# Shaping a nanobody against the PpiC domain of PrsA 2

A lone histidine sits on a strand of our target, the PpiC domain of the foldase PrsA 2 from Streptococcus pyogenes serotype M3, at a site mixing greasy, polar and charged side chains. What should a nanobody offer such a surface? Every structure and binding outcome here is computed, and none has been measured.

Target sequence: TPTMTAEIMQFEKEEDAKAALEAVKAEGADFAAIAKEKTIAADKKTTYTFDSGETTLPAEVVRAASGLKEGNRSEIITALDPATSKRTYHIIKVTK

Starting nanobody: QVQLQESGGGLVAAGGSLRLSCAASGNISSRNVFGWYRQAPGKERELVASILNEDLIYYADSVKGRFTISRDNAKNTVYLAMASLKPEDTAVYYCAAVHPWRVSNLEAPPERYSYWGQGTQVTVSS

Backbone model:
Amino acid sequence: TPTMTAEIMQFEKEEDAKAALEAVKAEGADFAAIAKEKTIAADKKTTYTFDSGETTLPAEVVRAASGLKEGNRSEIITALDPATSKRTYHIIKVTK
Amino acid sequence: QVQLQESGGGLVAAGGSLRLSCAASGNISSRNVFGWYRQAPGKERELVASILNEDLIYYADSVKGRFTISRDNAKNTVYLAMASLKPEDTAVYYCAAVHPWRVSNLEAPPERYSYWGQGTQVTVSS
């Protein structure tokens, strides 16, 4: 697929992801601002540009992004690290 | 799919210095978080230092001011320069790595690190 740009939030706890999802559902919500405030990614990066071959993001997130149109937001995406069995939770919005 | 190999351990007198290296191969990016852990006999593994980039570095209190972590992205190698070594620094030192989307900060517990090296022994004689 072509290259896309998305805002991505990351959480270690599903409850935090659920709270963030409710925040971005509010009318007039600024997804990018909420992502910057709430993401717990170690580098605090929220804007990603990638195609379907991306290997530096969870495969579950890349796959979900490929199924969204520009301007659309995902539900909560669960990513599993097969090496540790630990989960992270993500919400994305495709912006380009 | 990341492989890590430590080197540079050995025997050193108290007050001395050593530099550990961790060569990384496989699916490595500039966004991987690397950590040095150590395990002394009879103790649990403890985080010594971790790094994402030059602006995001963590040190345990016990090594602050004496140890320096750095990375060379061109060589895919992470270093731990250890100075003013003490007998209590004696341990097996392990290099570990994880993608940043798997952790929330640089103090992540060892259970969050996806990849580990085999370890290198550091012995500090009194």

Numbering runs sequentially along each chain, without an antibody scheme. All mutations are in the binder's CDR loops, and each candidate is built on the running best, initially the starting nanobody.

## R102H and E111I

What do R102H and E111I mean for binding?

Result: Reduced predicted binding. Both remove charges from CDR3, but neither this candidate nor the start has a reliable pose, so contacts cannot say why.

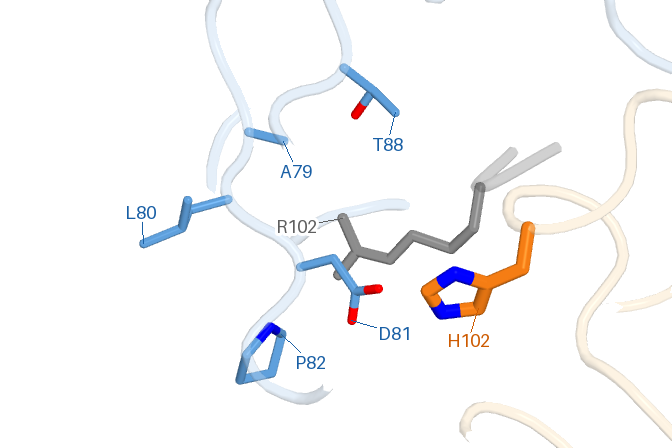
R102H near target A79, L80, D81, P82 and T88, with the old side chain gray, the new orange and target residues blue. Throughout, dashed lines are the polar contacts of just the one model drawn; the text goes by what most predictions agree on, which may be fewer bonds.

## N27Y, R31K and R112S

Following N27Y, R31K and R112S, how does the binder compare?

Result: It is predicted to bind worse. CDR1 gains a ring and trades one positive residue for another, while CDR3 loses an arginine. The pose remains too uncertain to interpret.

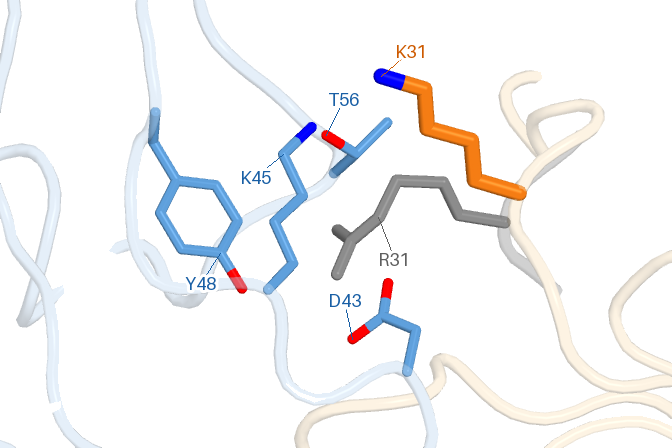
R31K near target D43, K45, Y48 and T56.

## R102F

Does R102F hurt or help?

Result: It helps, by prediction, and becomes the running best. A credible pose appears, with this CDR3 phenylalanine against target E12, I40 and T88. Since histidine did not help alongside E111I, the position may prefer a nonpolar ring to a polar one.

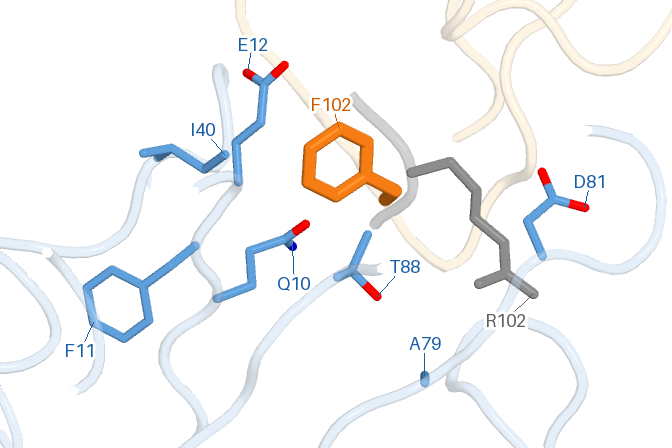
R102F near target Q10, E12, I40, A79, D81 and T88.

## R31Q, W101V and S114H

Are R31Q, W101V and S114H favourable or unfavourable?

Result: Unfavourable in the model, and the pose becomes uncertain. Binder R31 had formed a salt bridge with target D43, W101 had covered target T56–P58 and L80–P82, and S114 had hydrogen-bonded to target D81. Valine cannot match tryptophan's reach, but any of these changes could be responsible.

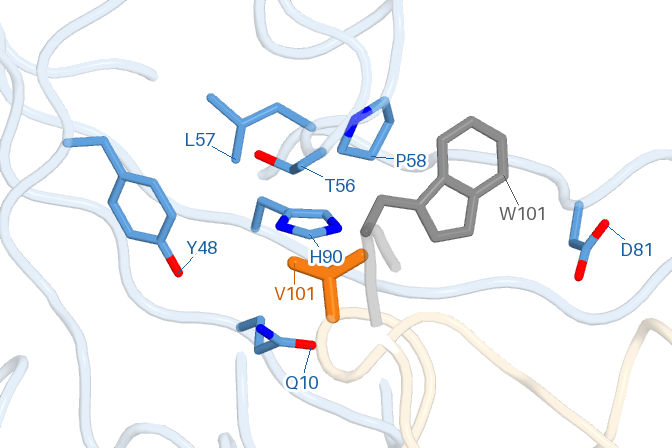
W101V, overlaid on the earlier pose, near target T56, L57, P58, D81 and H90.

## L56G and S104Q

Would L56G and S104Q disrupt binding?

Result: Yes, predicted binding falls sharply, with no dependable pose. Binder L56, in CDR2, had rested against target D43, while S104 grazed target I40 and A42. Glycine removes a packing surface and glutamine may crowd a small space.

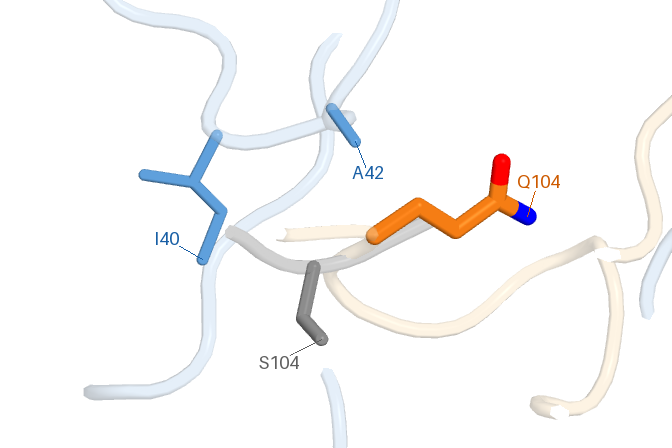
S104Q near target I40 and A42.

## L52F, V103T and S104V

Do L52F, V103T and S104V favour binding or disfavour it?

Result: They strongly disfavour it in the prediction, and the pose is lost. Binder L52 had contacted target D43. V103 had packed against target A41 and A42, its backbone hydrogen-bonding to target Q10 and A42. Added bulk at 52 or 104, or polarity at 103, might upset that fit.

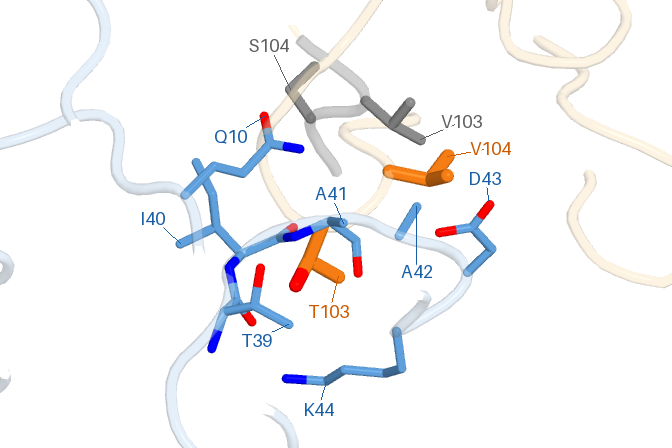
V103T and S104V, overlaid on the earlier pose, near target Q10, I40, A41, A42 and D43.

## L52S, H99G and Y113P

What is the binding consequence of L52S, H99G and Y113P?

Result: Greatly reduced predicted binding, without a reliable pose. Serine gives up the leucine surface that met target D43. Binder H99 and Y113 only brushed the target, but glycine's flexibility and proline's rigidity could reshape CDR3.

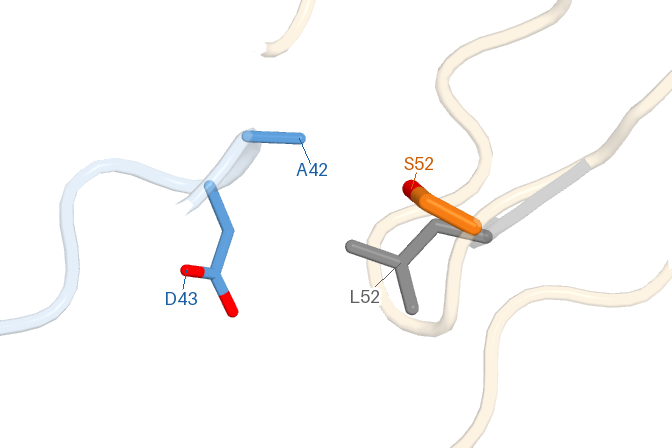
L52S, overlaid on the earlier pose, near target A42 and D43.

## S29L and R112Y

With S29L and R112Y, how does the binder compare with the running best?

Result: It is predicted to bind better, and both mutations carry forward. In CDR1, L29 lies against target T55 and T56, where serine barely reached T56. In CDR3, Y112 replaces a salt bridge to target E12 with a hydrogen bond and leans on target K86.

The neighbours shift too. Binder W101 gains a backbone hydrogen bond to target T88, F102 trades target T88 for A79, and S104 settles against target I40, while R31 releases target K45 and Y48. Better packing may outweigh the lost charge pair.

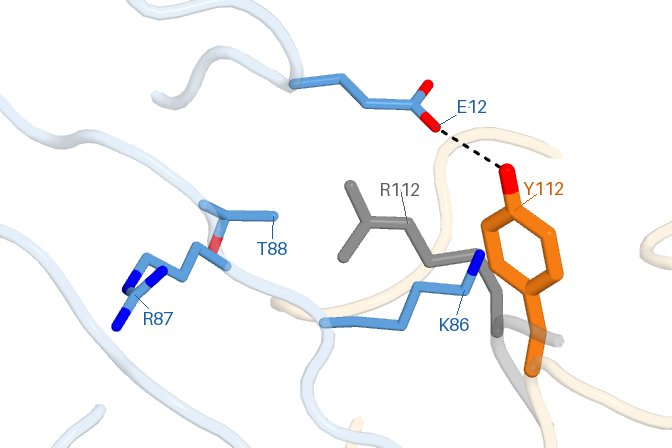
R112Y near target E12, K86, R87 and T88.

## W101E

Does W101E help or hurt?

Result: It hurts predicted binding badly and leaves the pose uncertain. The tryptophan had covered target T56, L57 and P58. This lone mutation suggests that the largely nonpolar patch wants a broad ring and tolerates a charge poorly.

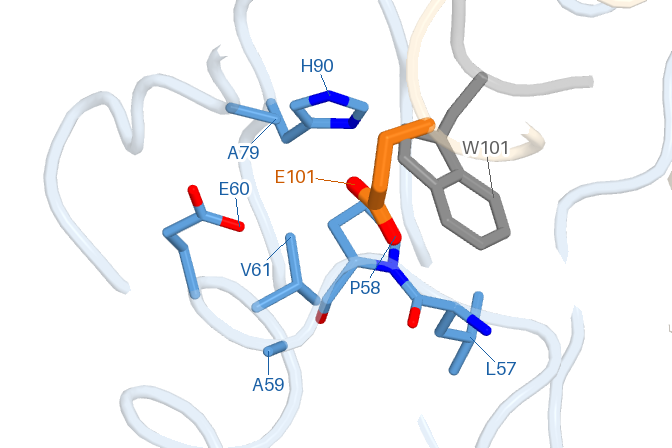
W101E, overlaid on the earlier pose, near target L57, P58, E60 and H90.

## L52I, L56I and Y112F

Are L52I, L56I and Y112F favourable or unfavourable?

Result: Unfavourable, the model predicts. Both isoleucines keep contact with target D43, and some contacts are gained elsewhere. F112 still meets target K86 and E12 but cannot hydrogen-bond to the latter. The missing hydroxyl is a plausible cause, though it is not tested alone.

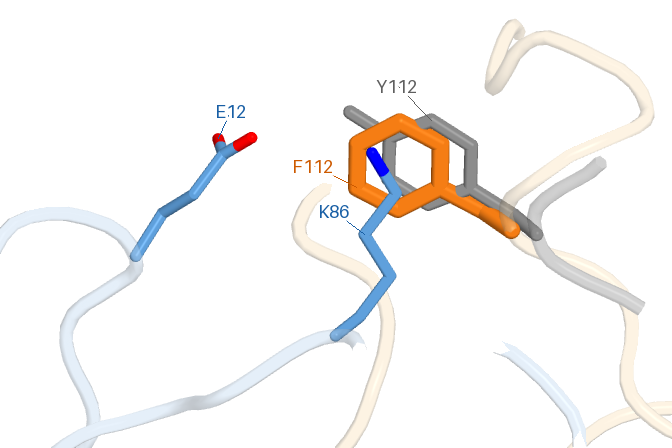
Y112F near target E12 and K86.

## H99Y, E107N and E111D

Would H99Y, E107N and E111D disrupt binding?

Result: No, they enhance predicted binding and join the running best. Binder E111 had only skimmed target T84 and K86, whereas the shorter D111 forms a salt bridge with K86. That may explain the gain, despite binder V103 losing its backbone bond to target Q10. Positions 99 and 107 make no lasting contact before or after, but could act indirectly.

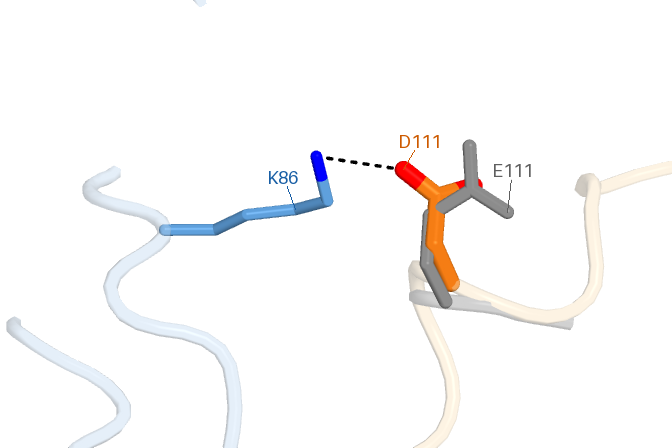
E111D near target K86.

## L56R and S114D

Do L56R and S114D favour or disfavour binding?

Result: They heavily disfavour it in the model, and no trustworthy pose remains. Arginine replaces a leucine that lay against target A42 and D43. Aspartate replaces the serine hydrogen-bonded to target D81, probably setting like charges against each other.

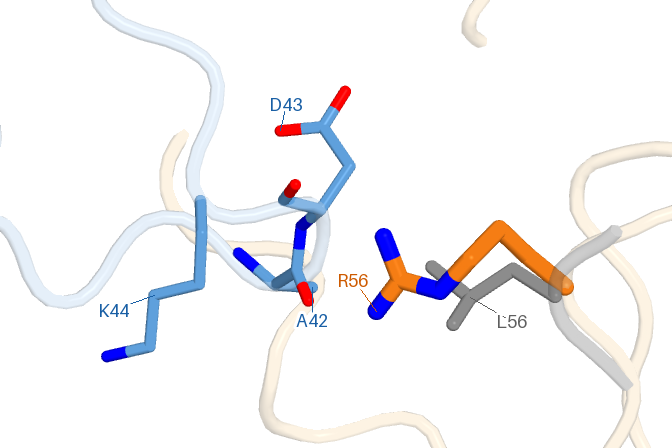
L56R, overlaid on the earlier pose, near target A42, D43 and K44.

## R31H, N32F and V33T

What do R31H, N32F and V33T mean for binding?

Result: Enhanced predicted binding, so all three are kept. Binder R31 had simply rested on target T55, and H31 adds a hydrogen bond to it. Positions 32 and 33 have no persistent target contact either way, though they might help shape CDR1.

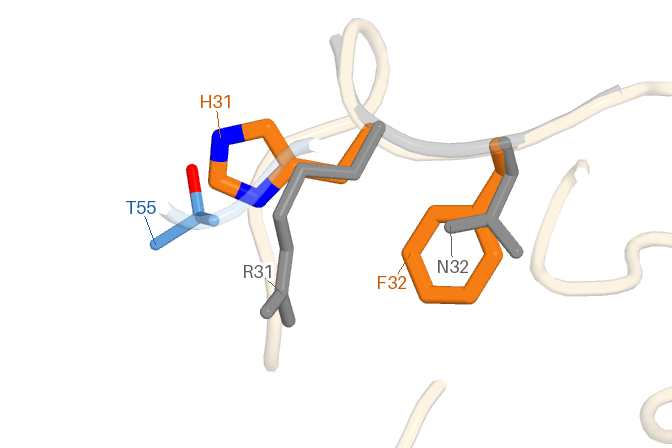
R31H and N32F, with target T55.

## F102N and V103Y

After F102N and V103Y, how does the binder compare?

Result: It is predicted to bind far worse and loses its pose. Binder F102 had by now settled against target A79, L80 and D81, a surface that small, polar asparagine probably covers poorly. Tyrosine also adds considerable bulk where V103 only grazed target A42.

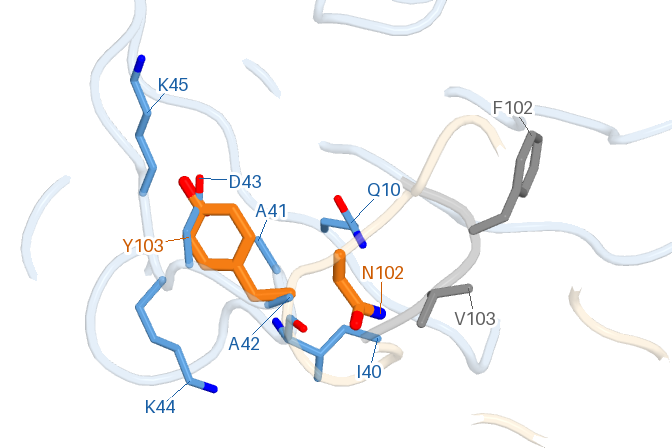
F102N and V103Y, overlaid on the earlier pose, near target Q10, I40, A42 and D43.

## W101P

Does W101P hurt or help?

Result: It hurts severely in the prediction, leaving no convincing pose. Binder W101 had packed against target T56–P58, with backbone hydrogen bonds to target Q10 and T88. Proline lacks both the broad ring system and a backbone NH. Like valine and glutamate, it probably leaves the patch underfilled.

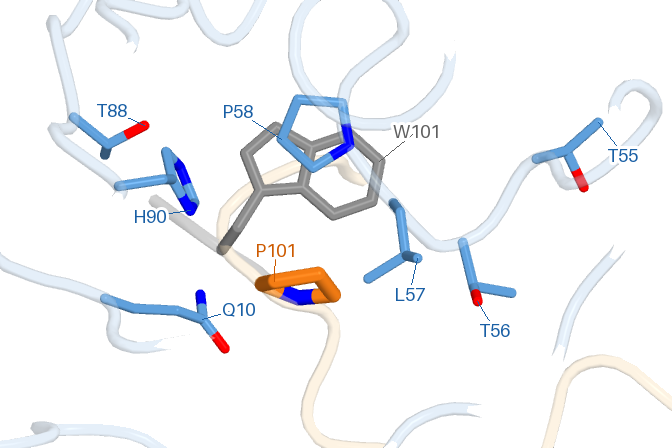
W101P near target Q10, T56, L57, P58, T88 and H90.

## V103I

Is V103I favourable or unfavourable?

Result: Neither; it looks neutral for predicted binding, and valine stays. Isoleucine brushes target Q10 as well as A42, so its extra carbon apparently finds little to grip.

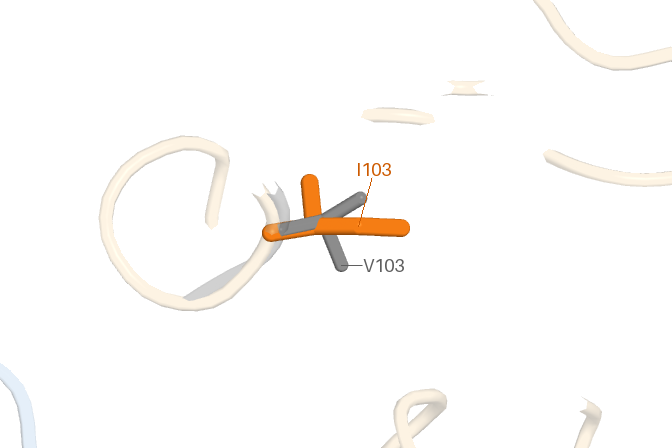
V103I, with no target residue close enough to draw.

## S104K and D111E

Would S104K and D111E disrupt binding?

Result: Yes, predicted binding drops steeply. Binder K104 keeps serine's contact with target I40 and adds a salt bridge to target E12, but E111 loses the bridge to target K86. This fits the earlier gain with D111, although lysine's bulk may also cost something. A new salt bridge is no guarantee of improvement.

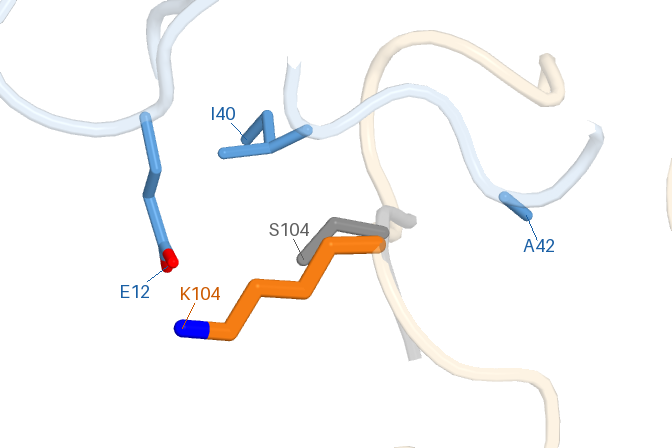
S104K near target E12, I40 and A42.

## What the target wants

The best design overall is the candidate that added R31H, N32F and V33T, also carrying S29L, H99Y, R102F, E107N, E111D and R112Y. It has a confidently modelled interface and far better predicted binding than the start.

Final nanobody: QVQLQESGGGLVAAGGSLRLSCAASGNILSHFTFGWYRQAPGKERELVASILNEDLIYYADSVKGRFTISRDNAKNTVYLAMASLKPEDTAVYYCAAVYPWFVSNLNAPPDYYSYWGQGTQVTVSS

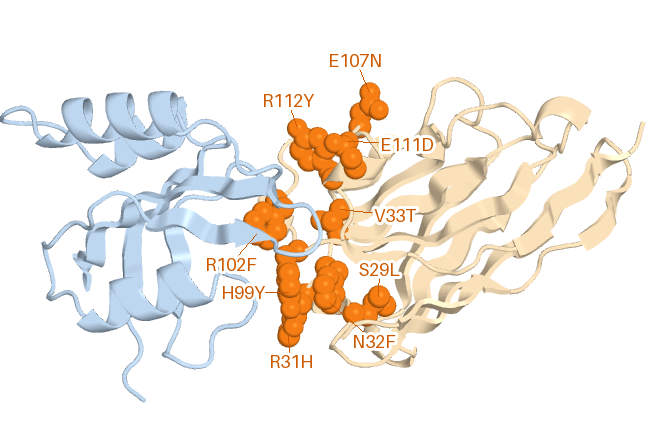
The final complex, with the target pale blue, the binder pale orange and side chains that differ from the start as orange spheres.

The predictions favour an aromatic pair in CDR3: W101 over target T56–P58, its backbone bonded to target Q10 and T88, and F102 against target A79–D81. These positions have the clearest support, from single mutations.

Around them, with less certain individual credit, the models favour precisely placed polar groups: binder D111 for target K86, Y112 for target E12, S114 for target D81 and H31 for target T55. They also favour leucines at binder 52 and 56 against target D43, valine or isoleucine at 103, and a small serine at 104 beside target I40.

The predictions argue against shrinking or charging binder 101 and, more tentatively, against polar residues at 102, bulk at 104, lengthening D111, removing the hydroxyl of Y112 or placing an acid opposite target D81.